# Editing a minibinder against a Kutzneria Lrp family regulator

Target, a DNA-binding Lrp family transcriptional regulator from Kutzneria: MADSVRLDPVDLAILRELQNDARISNKELAAVVGIAPSTCLDRVARLRSAGVIVGTVLRVDATALGRPLQALLFIRVQPHRGVLEPFVKHALAQPETRAVFHLTGPDDFMVHVAATSAADLQRLVLDEFTARPEVALVHTTLIFQQWDGGPLLPPTTSG

Starting minibinder, 68 residues: SVKEYLETTLSFAREVFRRGIRNSRLSLHIIEETENGIYEVSFDIDFGSPEEEQKAVIEAIEEELAKL

Structure prediction before any mutation:
Amino acid sequence: MADSVRLDPVDLAILRELQNDARISNKELAAVVGIAPSTCLDRVARLRSAGVIVGTVLRVDATALGRPLQALLFIRVQPHRGVLEPFVKHALAQPETRAVFHLTGPDDFMVHVAATSAADLQRLVLDEFTARPEVALVHTTLIFQQWDGGPLLPPTTSG
Amino acid sequence: SVKEYLETTLSFAREVFRRGIRNSRLSLHIIEETENGIYEVSFDIDFGSPEEEQKAVIEAIEEELAKL
Repeated sequence: MADSVRLDPVDLAILRELQNDARISNKELAAVVGIAPSTCLDRVARLRSAGVIVGTVLRVDATALGRPLQALLFIRVQPHRGVLEPFVKHALAQPETRAVFHLTGPDDFMVHVAATSAADLQRLVLDEFTARPEVALVHTTLIFQQWDGGPLLPPTTSG
Repeated sequence: SVKEYLETTLSFAREVFRRGIRNSRLSLHIIEETENGIYEVSFDIDFGSPEEEQKAVIEAIEEELAKL
């Protein structure tokens, strides 16, 4: 980055609160952080323009949406030139896909999926991944529990 | 529950075995605290292995389910 944004304690407090409740009003955010509303508005705008805040998204409960069975698919692909982009595109095209990670190993990708049932997971893995000629191996692991981490902040500094 | 996780794993393993798909692997390791101590099970199926080895793991999962 040409010019990095320096984050002061007020910026960190704003980031913490927004990561806990992105729908908090500017007035409430300012009050919680202990600053004037106009200052809070300017700070948030700066954090967005600098790329520190990249957006907001709605989180949903996969079980409530009828997709209670979640898994991680660790996938090794054939090492061919040009294999990566088509694979990622295919993985993201599946409605069950929650995320795709390109890894340093031992497998090439991790695909996080949410399926409706064991039969649905079987179909997805076998028909959409193991059946593809570029897929050398799929290692399926079920997710039995998951916990979200708290707000992401830079390391604490003294002084 | 442990029982649901084993049932799902068994269903998946049976289908992969039935189809004869060999480029697949399935792993399960469950640790649960119970009133009677620690319940722990571990299964790993490499569907590229000989069918008798695959079947032995599937049967071990079935035996574990029968205990629950």

The site combines a helical face of the target, from Ala118 to Thr130, with a strand edge around Val138 to Leu142. Leu69 and the loop residue Phe144 flank it. The binder lays its first helix across this surface and pairs its first strand with the target's through backbone hydrogen bonds.

All structures and binding outcomes here are computed; none comes from an experiment. Each variant is made from the best design so far, called the incumbent, and compared with it. Edits are always to the binder, and residues numbered 69 or higher belong to the target.

## 1. Position 8

Q: What does changing threonine 8 to isoleucine, in the first helix, do?

A: The predicted effect is positive, and this variant becomes the incumbent. Both side chains rest against target Leu69, Ala118 and Leu142. Isoleucine keeps threonine's branched shape but has no hydroxyl, which probably suits this nonpolar patch better.

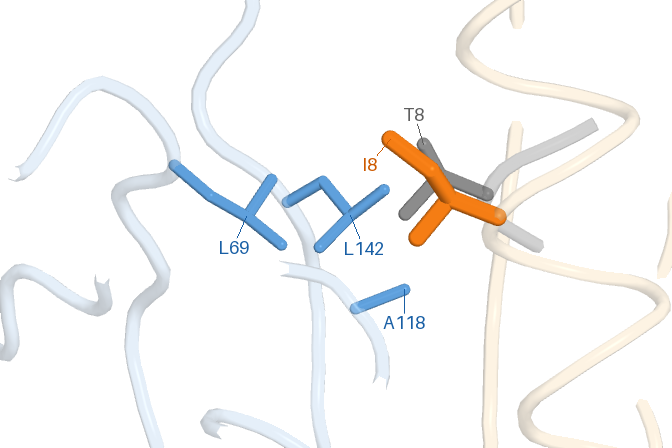
Threonine 8 (gray) to isoleucine (orange), with target Leu69, Ala118 and Leu142 in blue. Dashes in these pictures mark polar contacts in a single prediction; only those that persist from model to model count as bonds in the text.

## 2. Position 1

Q: How does serine 1 to arginine, at the chain's tip, fare?

A: The prediction is about level, so the incumbent stays. Serine has no stable contact, whereas arginine lies against target Phe144 and hydrogen-bonds to its backbone. Binder Tyr5 loses its own bond to that backbone, so gain and loss may cancel.

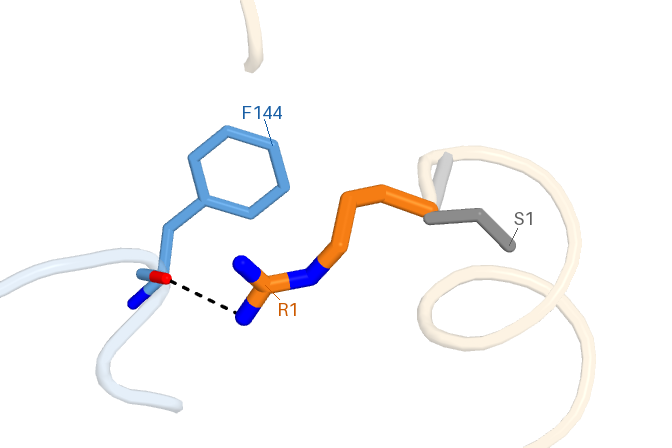
Serine 1 to arginine, beside target Phe144.

## 3. Position 8

Q: What follows from isoleucine 8 to serine?

A: The variant underperforms badly in silico. Serine hardly reaches target Leu69, Ala118 and Leu142, probably leaving the patch that isoleucine covers poorly filled.

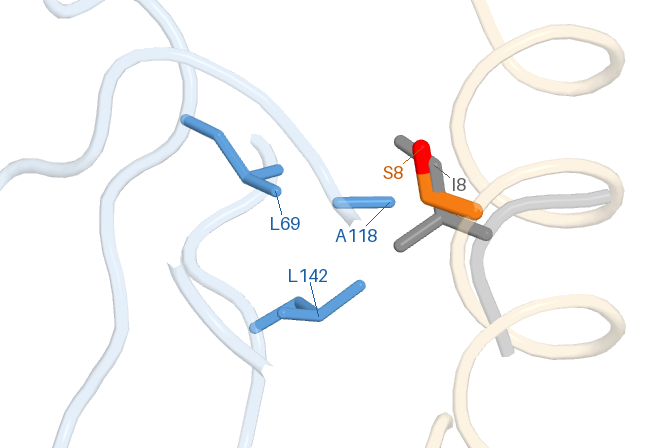
Isoleucine 8 to serine, with target Leu69, Ala118 and Leu142.

## 4. Positions 21 and 30

Q: What about isoleucine 21 to tryptophan in the loop, with isoleucine 30 to tryptophan in the first strand?

A: The pair comes out far behind in the prediction. Trp21 keeps target Leu126 and adds Thr130 and Ala131, while Trp30 stays on Phe144. Binder Tyr5 loses its hydrogen bond to Phe144. The bulky rings may disturb the fit, though neither can be singled out.

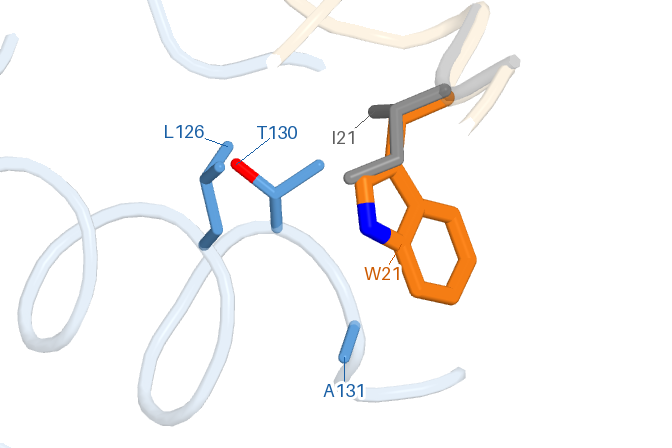
Isoleucine 21 to tryptophan, with target Leu126, Thr130 and Ala131.

## 5. Position 12

Q: How does the first helix take phenylalanine 12 to tyrosine?

A: The predicted effect is strongly negative. Phenylalanine nestles among target Leu121, Gln122, Val125 and Thr140. Tyrosine adds a hydrogen bond to Thr140 but loses Val125, and binder Tyr5 loses its bond to Phe144. Accommodating a hydroxyl here likely costs more than the new bond repays.

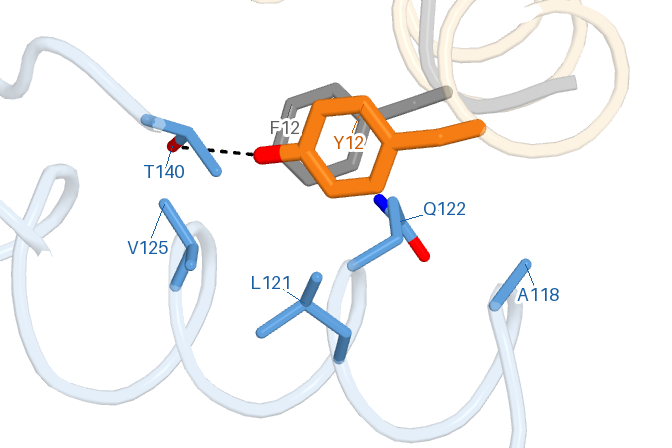
Phenylalanine 12 to tyrosine, among target Leu121, Gln122, Val125 and Thr140.

## 6. Positions 1 and 24

Q: What if serine 1 to arginine joins serine 24 to asparagine, in the first strand?

A: This variant outperforms in silico, and both edits carry forward. Ser24 only grazes the target, but Asn24 hydrogen-bonds to Thr130. Arg1 again replaces Tyr5 in bonding to target Phe144, and binder Asn23 loses its bond to the Thr130 backbone. Since Arg1 alone changes little, the gain probably comes from Asn24, by itself or together with Arg1.

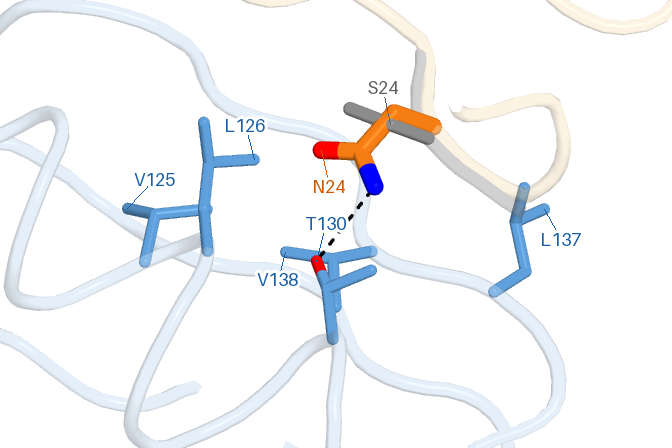
Serine 24 to asparagine, near target Thr130, Leu137 and Val138.

## 7. Position 8

Q: What does reverting isoleucine 8 to threonine do now?

A: It comes out behind in the prediction. Threonine still meets target Leu69, Ala118 and Leu142, but binder Arg1 lets go of Phe144. As in variant 1, the patch appears to prefer a wholly nonpolar partner.

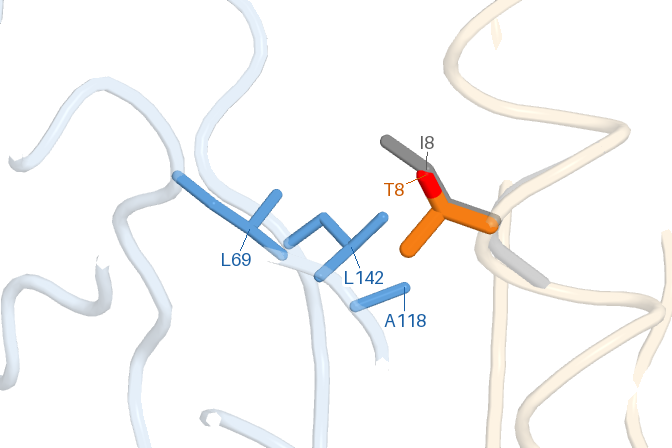
Isoleucine 8 to threonine, with target Leu69, Ala118 and Leu142.

## 8. Positions 1, 19 and 30

Q: How do arginine 1 to tyrosine, arginine 19 to leucine and isoleucine 30 to methionine fare together?

A: They underperform by a wide margin in silico. Tyr1 loses arginine's hold on target Phe144, although Met30 still touches that residue. In the helix, Leu19 gives up the salt bridge to target Asp127 and only brushes Leu126, which binder Val16 also leaves. Losing the charge pair plausibly contributes, but it is not tested alone.

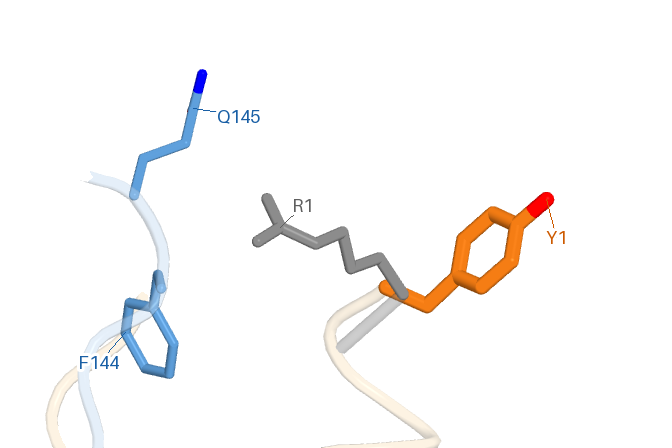
Arginine 1 to tyrosine, with target Phe144 and Gln145.

## 9. Positions 5, 23 and 26

Q: What comes of tyrosine 5 to methionine, asparagine 23 to tyrosine and leucine 26 to asparagine?

A: The predicted effect is sharply negative. In the incumbent, Tyr5 on the helix touches target Leu142 and Phe144 and bonds to the Ile143 backbone. Asn23 in the loop bonds to Val135 and Val138, and Leu26 on the strand touches Thr140. The variant cannot be placed reliably on the target, so no new contacts explain the drop.

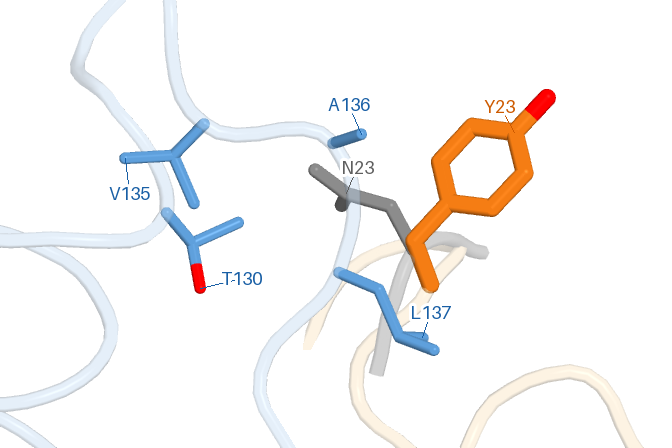
Asparagine 23 to tyrosine, with target Thr130, Val135, Ala136 and Leu137.

## 10. Positions 5, 19 and 25

Q: What about tyrosine 5 to arginine, arginine 19 to glutamine and arginine 25 to lysine?

A: In the prediction, this set comes out far behind. Arg5 keeps only target Phe144, and Gln19 lacks the Asp127 salt bridge, while Lys25 preserves the strand pairing. Binder Leu28 gains Phe144, but Arg1 loses it and Ile8 loses Ala118. Several losses may add up.

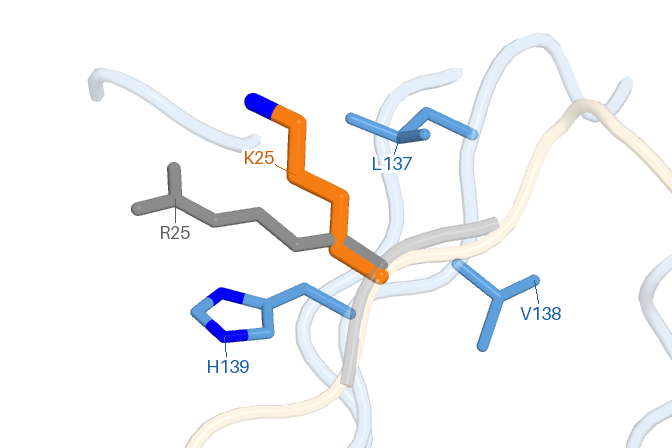
Arginine 25 to lysine, beside target Leu137, Val138 and His139.

## 11. Positions 15, 21 and 24

Q: What happens with glutamate 15 to serine, isoleucine 21 to arginine and asparagine 24 to histidine?

A: The variant underperforms heavily in silico. On the helix, Ser15 retains little of glutamate's contact with target Gln122. Arg21 adds hydrogen bonds to Leu126 and Thr130, while His24 bonds to Thr140 instead of Thr130 and leans on Val125, Thr130 and Val138. These richer contacts do not explain the result, though a charge beside nonpolar Leu126 may be costly.

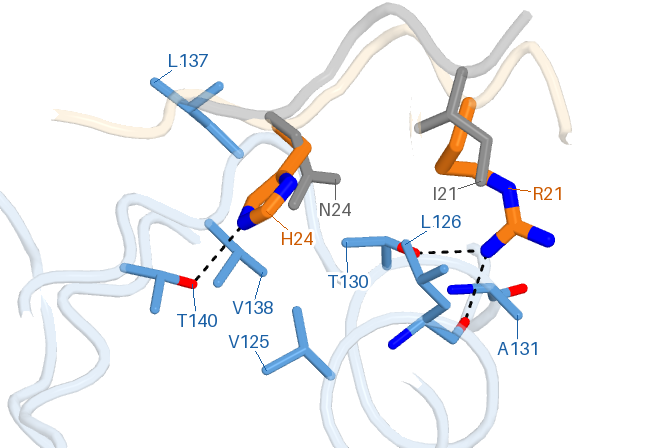
Asparagine 24 to histidine and isoleucine 21 to arginine, near target Val125, Leu126, Thr130 and Thr140.

## 12. Position 8

Q: What does isoleucine 8 to glycine do?

A: Its predicted effect is large and negative. Glycine loses target Leu69 and Leu142 and scarcely meets Ala118, although binder Tyr5 gains packing against Ile143. Removing the side chain probably leaves a gap and may also loosen the helix.

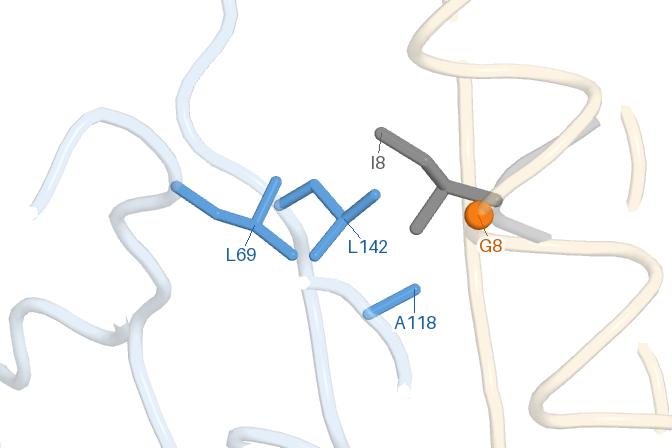
Isoleucine 8 to glycine, with target Leu69, Ala118 and Leu142.

## 13. Positions 25 and 32

Q: How does the first strand take arginine 25 to lysine with glutamate 32 to isoleucine?

A: The pair comes out behind in the prediction. Lys25 keeps the backbone bonds to target Val138 and Thr140, still touches His139 and adds Leu137. Ile32 touches Phe144, as glutamate does. The contacts offer no clear cause.

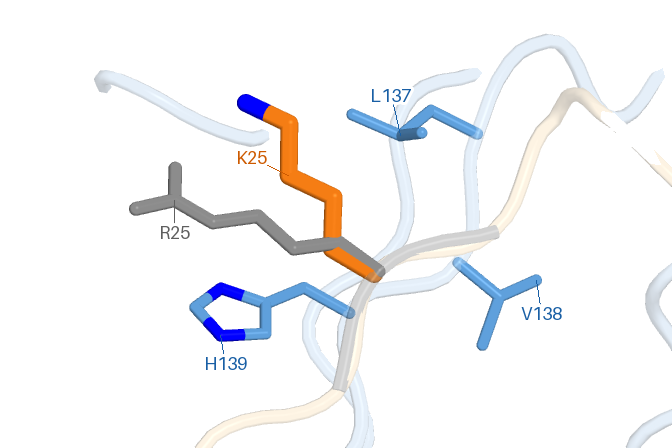
Arginine 25 to lysine, with target Leu137, Val138 and His139.

## 14. Positions 5, 21 and 26

Q: What results from tyrosine 5 to tryptophan, isoleucine 21 to leucine and leucine 26 to phenylalanine?

A: In silico, the trio greatly underperforms. Leu21 adds target Thr130 and Phe26 adds Leu142, but Trp5 lacks tyrosine's hydrogen bond to Ile143. Binder Arg1 also loses Phe144, and Phe12 loses Leu121. The larger rings may displace their neighbors.

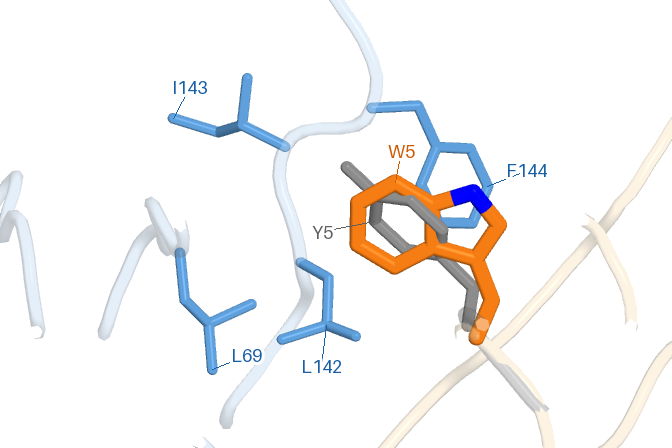
Tyrosine 5 to tryptophan, with target Leu69, Leu142, Ile143 and Phe144.

## 15. Position 26

Q: How does leucine 26 to isoleucine fare?

A: The predicted effect is roughly neutral, and the incumbent keeps leucine. Isoleucine touches target Thr140 more lightly, while binder Phe12 gains Leu126, perhaps an even trade.

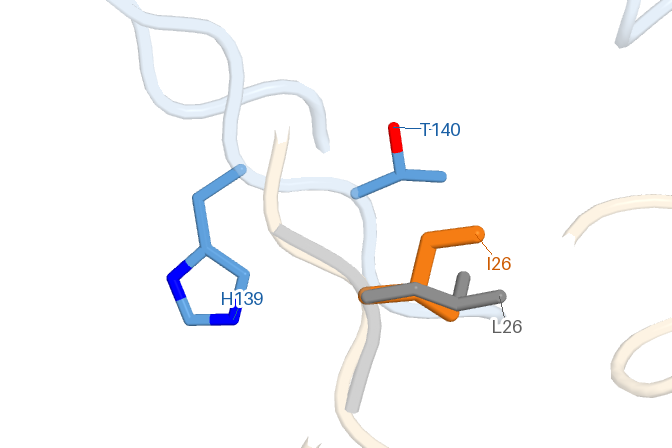
Leucine 26 to isoleucine, beside target His139 and Thr140.

## 16. Positions 9, 14 and 17

Q: What about threonine 9 to phenylalanine, arginine 14 to glutamine and phenylalanine 17 to leucine, all in the first helix?

A: The variant comes out ahead in the prediction and becomes the incumbent. Position 9 only skims target Leu142 before and after, and the other two make no lasting target contact. Elsewhere, binder Phe12 gains Leu126 and Ile21 gains Thr130. The benefit may be indirect, through how the helix settles, and cannot be assigned to one edit.

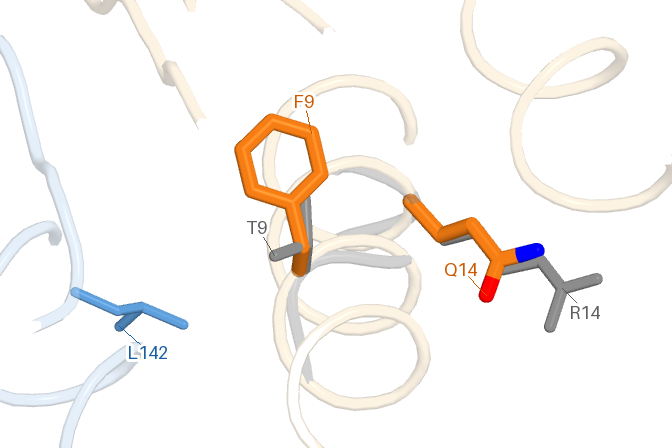
Threonine 9 to phenylalanine and arginine 14 to glutamine, with target Leu142.

## 17. Positions 5, 24 and 34

Q: What follows from tyrosine 5 to alanine, asparagine 24 to leucine and threonine 34 to aspartate?

A: Together they have a strongly negative predicted effect. Ala5 keeps target Phe144 but loses Leu142 and the Ile143 bond. Leu24 touches Thr130 and Val138 without asparagine's hydrogen bond, and loop position 34 still has no stable contact. Binder Asn23 regains its bond to Thr130 as Ile21 loses touch with it. The edits at 5 and 24 are both plausible causes.

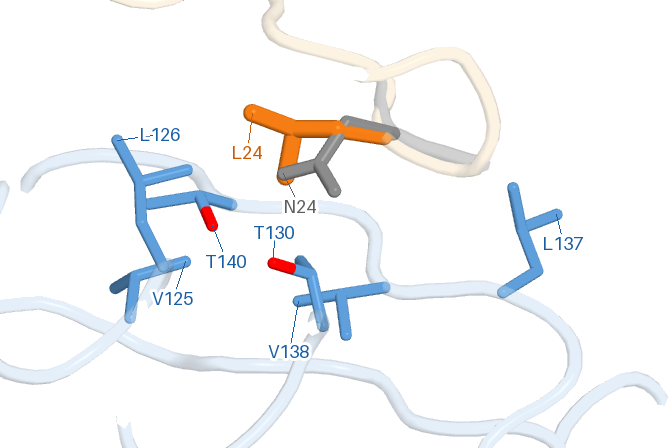
Asparagine 24 to leucine, near target Thr130, Leu137 and Val138.

## The resulting design

The best design is variant 16: RVKEYLEIFLSFAQEVLRRGIRNNRLSLHIIEETENGIYEVSFDIDFGSPEEEQKAVIEAIEEELAKL

It carries Arg1, Ile8, Phe9, Gln14, Leu17 and Asn24. It comes out far ahead of the start in the prediction, with a confidently modelled interface.

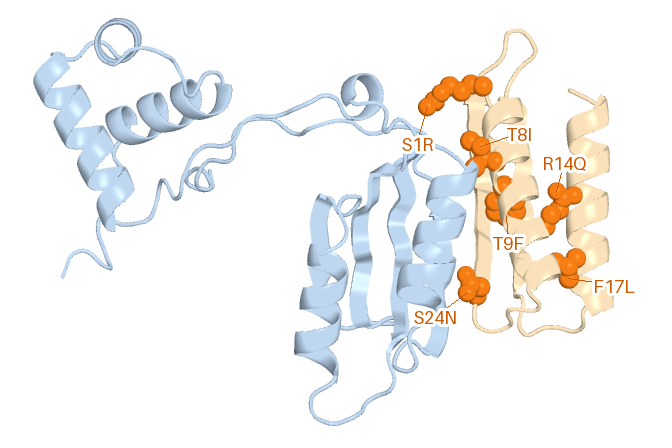
The final complex, with the target pale blue, the binder pale orange and side chains that differ from the start as orange spheres.

## What this target wants

The clearest predicted preferences lie on the binder's helix. Position 8 favors a substantial nonpolar side chain against target Leu69, Ala118 and Leu142: isoleucine beats threonine and far outdoes serine or glycine. Position 12 favors phenylalanine over tyrosine beside target Val125.

Evidence from combined edits is less certain. The favored designs keep Tyr5 by target Leu142 and Phe144, positively charged Arg19 paired with Asp127, and nonpolar Ile21 on Leu126. The best also has polar Asn24 bonded to Thr130, while the backbones of binder residues 23, 25 and 27 pair with target Val138 and Thr140.

The predictions argue against shrinking position 8, adding a hydroxyl at 12, or introducing several bulky rings at the interface at once. Extra contacts alone do not promise better predicted binding.